Point mutations in a minibinder against a YdhG-like domain-containing protein

The target was a YdhG-like domain-containing protein.

Target sequence: MAAGQPPSTSSRNQRAAFDILPLVKKSKSGKGSSPLKRKGPPKTVGEYLRRVSEPARSRLNKMRAVIRSLVPRQATETISYGMPAFKHNGIMVWFAAFSDHCSLFPTASIIAKFKSQLKGFSTSKGTIHFPLDKPLPIPLIKRIVKARVTQLQKRRP

Starting binder sequence: MTLEDYERKLREEREHFENFLELFRRSYGAGSLGFKRWKENPEREWADRLRRLGERAEREINA

Structure prediction before any mutation:
């Protein structure tokens, strides 16, 4: 076995890296011919979104707009850990698209705070998954993002 | 910044990195070629964040 296969067994988040990370996703050749090949993580949110297929792109743009409306006006968009994020005095939240869901990464402490309100959603320690076949729970996303913004304001001094 | 601020920020950066590493292990499966190559970017990013935080702390705690 020259390279391990990703497990095909369950995992609510198993396709994220393959769908989003060009290093993994095969073109037909599977090989650049020279050291000049530099397909890495996207460098801008615009580049990231161009790599995302529908319907995930539209859903992610909706989530992006909701987050934009709640973070400070000075917050900027960036790519961190290969995924879109808003930052203002540090990273506020990440958001990303996957093959069958979109995710919000508000950090583990925020997810712990919202545990009861997240019972109907698939989560990991730092990530909430929103299936593409259901509407985004906009009011819940707003509450979560607001809590993260408040948390960061308290930690600034 | 204070020393306490610096130590808190170090813990936060480690927690963020470990959370993303876990996510990517699950997505790729540990040991896969994709995970090995992709992991280099987050490890580099984490190292850069720790270096910048340390440089800031050195300036501000010792000033």

All structures and effects on binding described here came from computation, and none was measured.

The first candidate carried E45L in helix 2 of the binder and was predicted to bind far more weakly than the starting sequence. E45 had rested against target S80 and Y81, hydrogen bonding to S80 and to the backbone of Y81. A leucine side chain cannot form such bonds, which may explain why no reliable complex was obtained. The starting design remained the parent sequence.

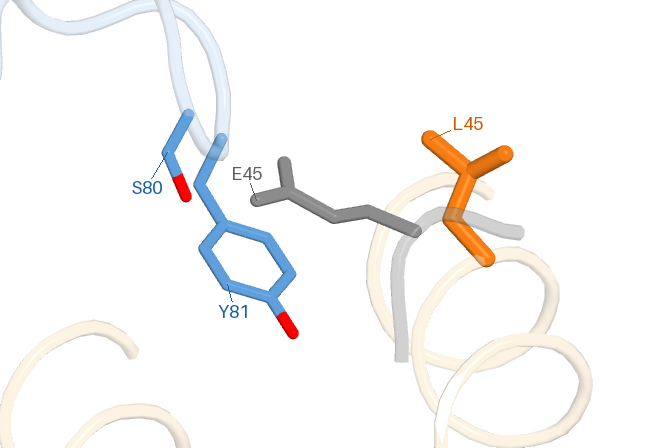
Binder mutation E45L beside target S80 and Y81, with the old side chain in gray, the new one in orange and target residues in blue. Only one of the repeated predictions is pictured each time, with dashes for its possible hydrogen bonds; the discussion ignores those that don't recur across predictions.

E45Y, at the same position, was predicted to be very harmful and was also set aside. This candidate had no dependable binding mode either. Tyrosine has a hydroxyl, but carries it on a bulky, uncharged ring, so the two results suggested that the site suited the shape and hydrogen-bond acceptors of glutamate.

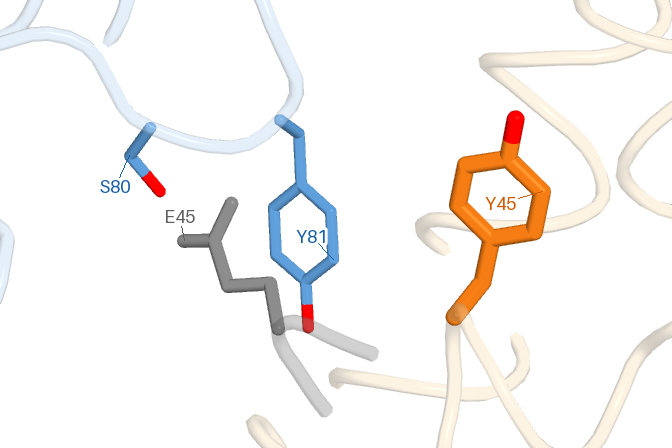
Binder mutation E45Y overlaid on the parent pose, with target S80 and Y81.

F20V, in helix 1, was predicted to be harmless. F20 had lain among target Y81, M83, W94 and F105, whereas the smaller valine reached only Y81 and the binder shifted. The contacts did not explain why losing so much hydrophobic packing cost so little. With no gain, F20 was retained.

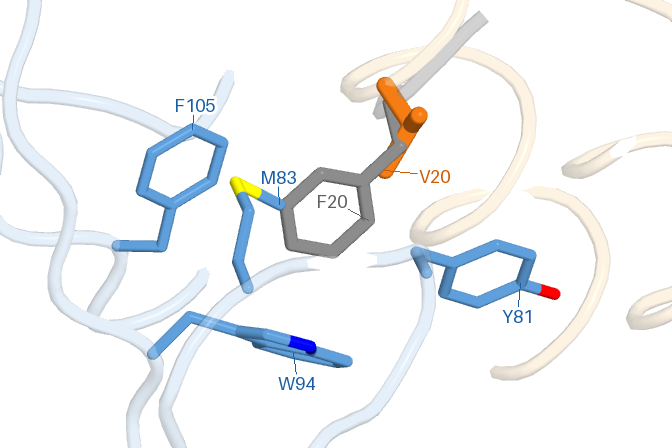
Binder mutation F20V with target Y81, M83, W94 and F105.

The candidate with E12Q in helix 1 was predicted to bind more weakly and was dropped. E12 had formed a salt bridge with target R155, and the mutant could not be placed with confidence. Glutamine is close to glutamate in size but neutral, which pointed to the lost charge as the likely cause.

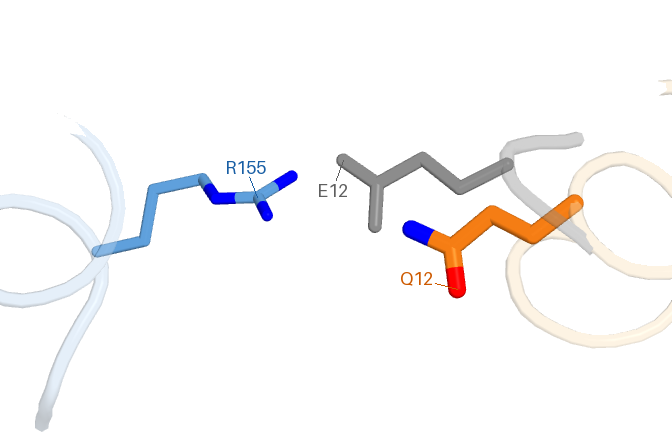
Binder mutation E12Q with target R155.

Predicted binding was about unchanged by S27K in helix 1. S27 had only grazed target N13, Q14, R15, A16 and F18, and in a shifted pose the lysine made similarly faint contact with target F98 and S99. Binder K9 gained a hydrogen bond to the backbone of target P157, but there was no net benefit and the mutation was not kept.

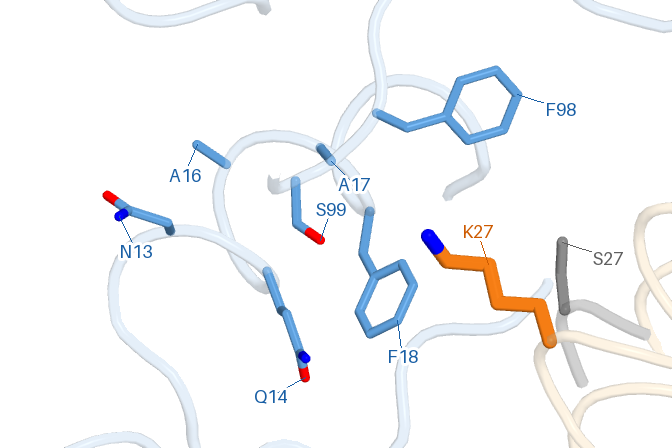
Binder mutation S27K with target N13, Q14, A16, A17, F18, F98 and S99.

With R49Y in helix 2, the binder was predicted to bind much more weakly. R49 had hydrogen bonded to target S80, while the tyrosine candidate yielded no trustworthy complex. A rigid, neutral ring may have been a poor substitute for the long, flexible and charged arginine, which stayed in the parent sequence.

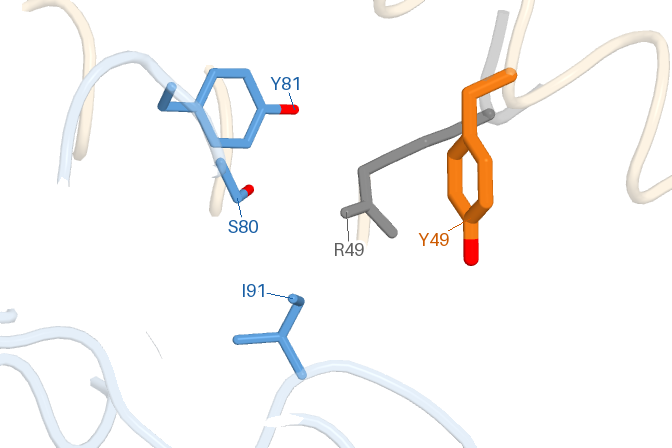
Binder mutation R49Y overlaid on the parent pose, with target S80, Y81 and I91.

G31Q, in the loop between the binder's helices, was predicted to be strongly harmful and was discarded. G31 had made no consistent contact with the target and the mutant's placement was uncertain, so contacts offered no explanation. Glycine allows backbone angles that are unfavorable for other residues, and the turn may have needed that freedom.

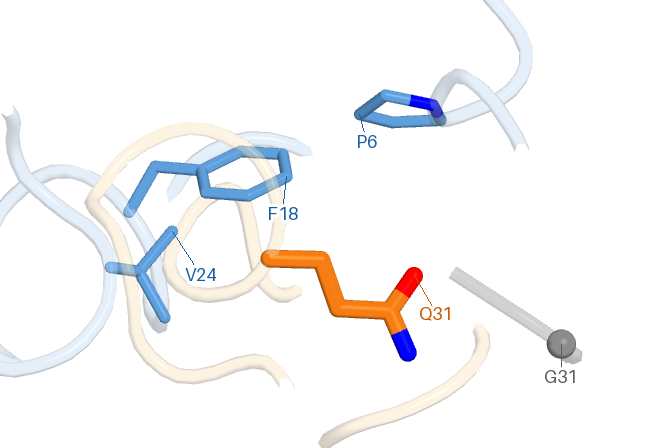
Binder mutation G31Q superimposed on the parent pose, with target P6, F18 and V24.

The helix 1 mutation L23R gave a candidate predicted to bind far more weakly. L23 had packed against target F105, and no well-defined complex emerged with arginine. Placing a charge against this nonpolar surface probably carried a desolvation cost as well as spoiling the packing. Leucine was retained.

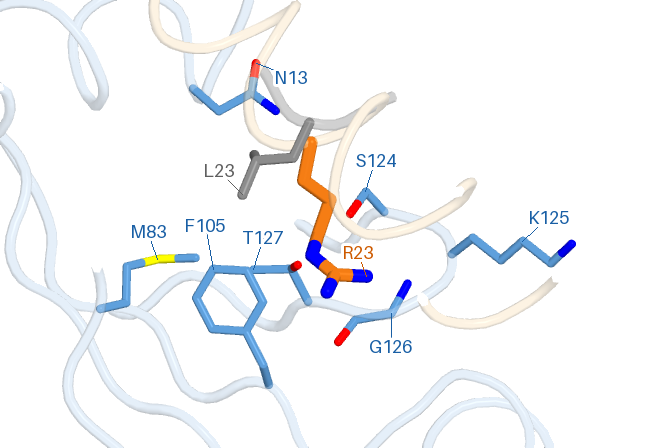
Binder mutation L23R overlaid on the parent pose, with target N13, M83, F105, S124, K125, G126 and T127.

E12Y was predicted to be very harmful and was not adopted. Tyrosine could not reproduce the salt bridge from helix 1 to target R155, and the binding mode was left unresolved. Both neutral replacements of E12 had thus fared worse, consistent with a need for negative charge, and the bulk of the ring may have added to the penalty.

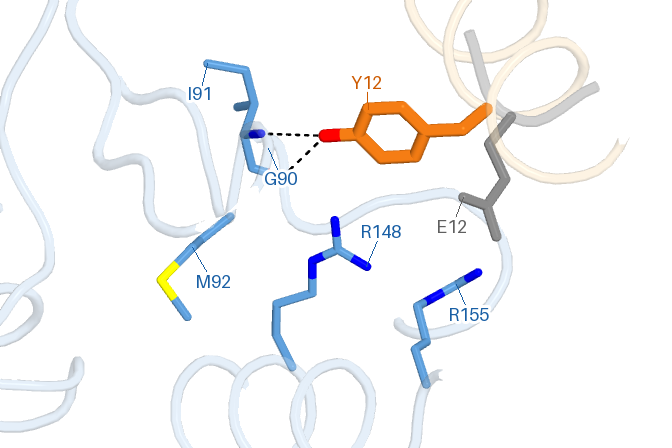
Binder mutation E12Y with target G90, I91, M92, R148 and R155.

The R49F candidate was predicted to bind much more weakly, leaving the parent sequence unchanged. Phenylalanine had no group to replace the hydrogen bond from helix 2 to target S80, and no reliable pose was found. Together with R49Y, this suggested that an aromatic ring fitted the position poorly, with or without a hydroxyl.

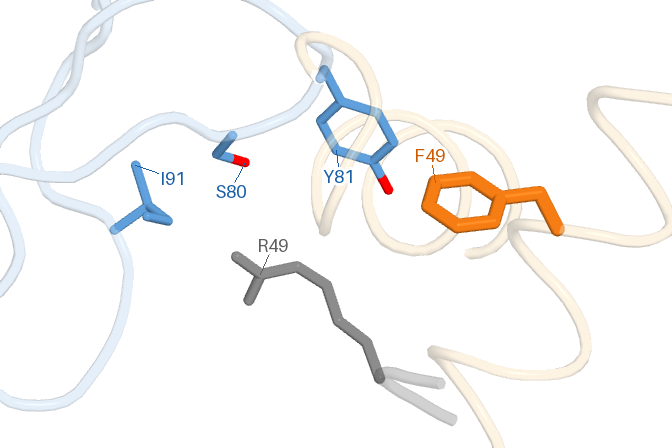
Binder mutation R49F superimposed on the parent pose, with target S80, Y81 and I91.

Y28F, which removed a hydroxyl near the end of helix 1, was predicted to be neutral. Y28 had packed against target A17 and F18. The phenylalanine lay against target D19 instead, as the binder moved and its R8 lost contact with target R155. The ring alone appeared sufficient in this parent sequence, but the mutation offered no advantage and was not carried forward.

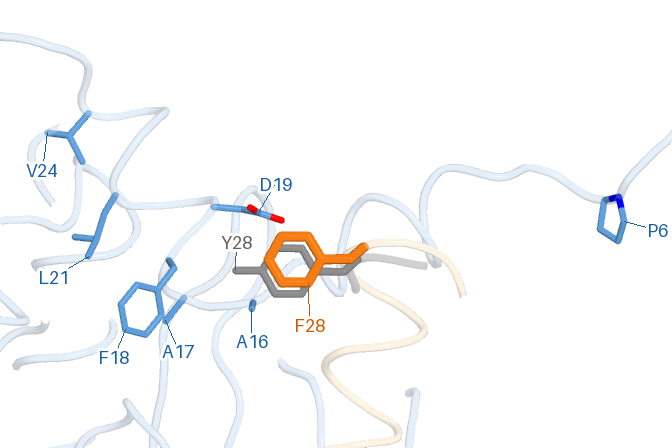
Binder mutation Y28F with target P6, A16, A17, F18, D19, L21 and V24.

The candidate with G34K in helix 2 was predicted to bind more tightly and became the parent sequence. Neither glycine nor lysine made a persistent contact with the target, and the shifted pose lost the hydrogen bond from binder R49 to target S80, so the contacts did not account for the gain. Lysine favors a helix more than glycine does and may have steadied helix 2. The result also suggested that the earlier penalties at binder position 49 involved more than that hydrogen bond.

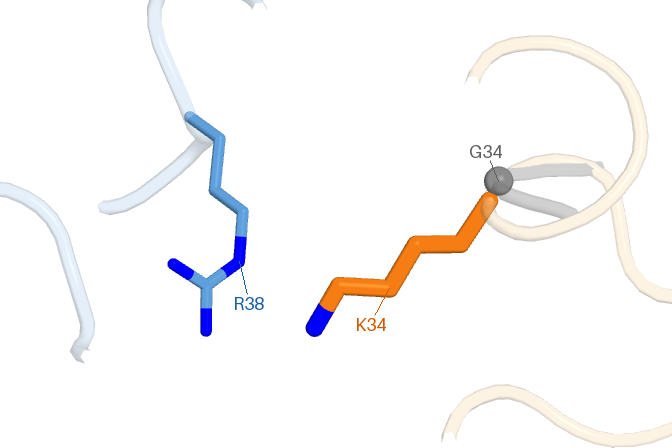
Binder mutation G34K with target R38, the earlier binder overlaid on the new pose.

W46H, made in helix 2 of the G34K parent sequence, was predicted to be helpful. The tryptophan had only brushed target Y81, whereas histidine both packed against it and hydrogen bonded to it. The binder shifted, and its E13 also gained a hydrogen bond to target Y81. The smaller, more polar ring probably allowed a closer fit around the tyrosine. W46H was carried forward with G34K.

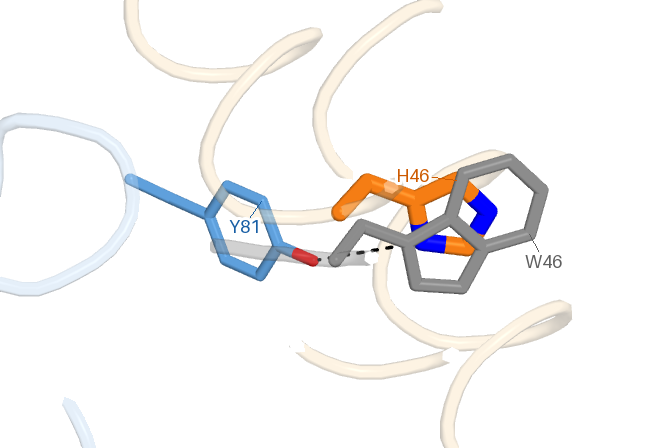
Binder mutation W46H with target Y81.

Y28V, in helix 1, produced a candidate predicted to bind far more weakly than the double mutant, and it was rejected. In that parent sequence, Y28 hydrogen bonded to the backbone of target F18 and lay against target L21, while valine only packed against F18. As the pose changed, binder F24 traded target M83 for F18, and binder W38 met target V24. Since phenylalanine had been tolerated, albeit in an earlier parent sequence, loss of the large ring seemed a likelier cause than loss of the hydroxyl alone.

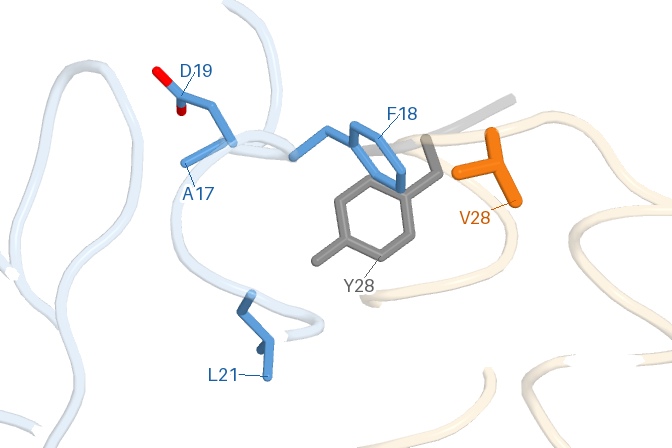
Binder mutation Y28V with target A17, F18, D19 and L21.

E13F, also in helix 1, was predicted to be highly harmful, so glutamate was kept. The mutation removed the hydrogen bond to target Y81 that had appeared with W46H, and the candidate had no convincing placement. This position apparently served the tyrosine better as a polar partner than as another hydrophobic ring.

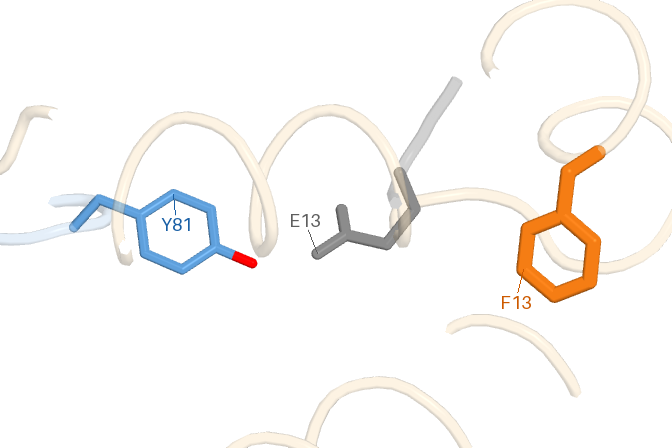
Binder mutation E13F overlaid on the parent pose, with target Y81.

With P42A in helix 2, the binder was predicted to bind far more tightly, and the mutation was kept. Alanine packed against target Y81, as proline had, and the new contacts arose elsewhere in a shifted pose. Binder W38 hydrogen bonded to the backbone of target Y81, binder R49 packed against that same residue, and binder S27 met target F98. Proline lacks the backbone amide hydrogen that a regular helix uses, so alanine may have let helix 2 settle more closely along the target.

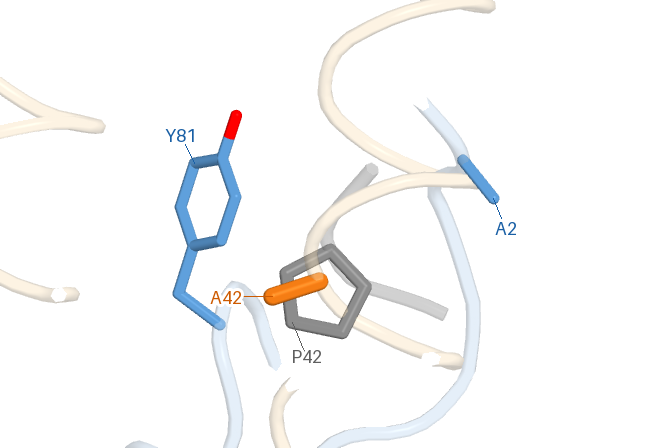
Binder mutation P42A with target A2 and Y81.

The best design combined G34K, W46H and P42A. It was predicted to bind far more tightly than the starting sequence, and its interface was modelled with confidence.

Final binder sequence: MTLEDYERKLREEREHFENFLELFRRSYGAGSLKFKRWKENAEREHADRLRRLGERAEREINA

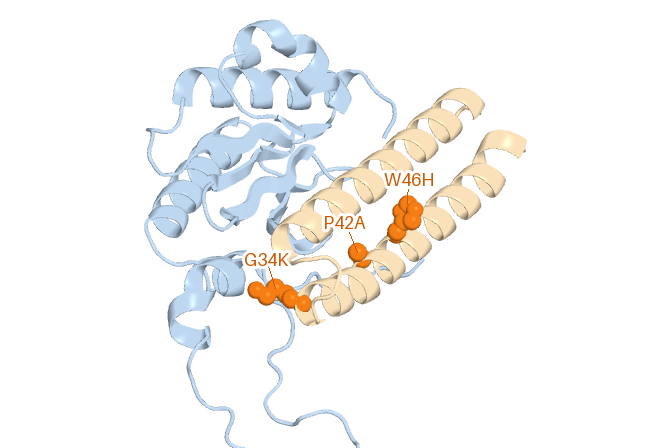
The whole final complex, with the target in pale blue, the binder in pale orange and the side chains that differ from the start as orange spheres.

Overall, the predictions favored a binder that surrounded target Y81 with both packing and hydrogen bonds. Binder F17, F20, A42 and R49 lay against this tyrosine, E13 and H46 hydrogen bonded to it, and W38 and E45 engaged its backbone. Binder E45 and R49 also hydrogen bonded to neighboring target S80. On helix 1, binder H16, F20, L23, F24 and S27 covered the hydrophobic strand residues M83, W94, F98 and F105 of the target, while binder E12 paired with target R155.

The favored binder side chains were glutamate at positions 12, 13 and 45, arginine at 49, histidine at 46, a nonpolar residue at 23 and an aromatic ring at 28, although that ring was not among the final contacts. Position 20 tolerated a smaller hydrophobic residue in the starting sequence. The predictions argued against replacing the polar anchors with hydrophobic or aromatic groups, neutralizing E12 or placing arginine at 23. They favored keeping glycine in the loop at 31, and using helix-forming residues in place of glycine and proline at 34 and 42.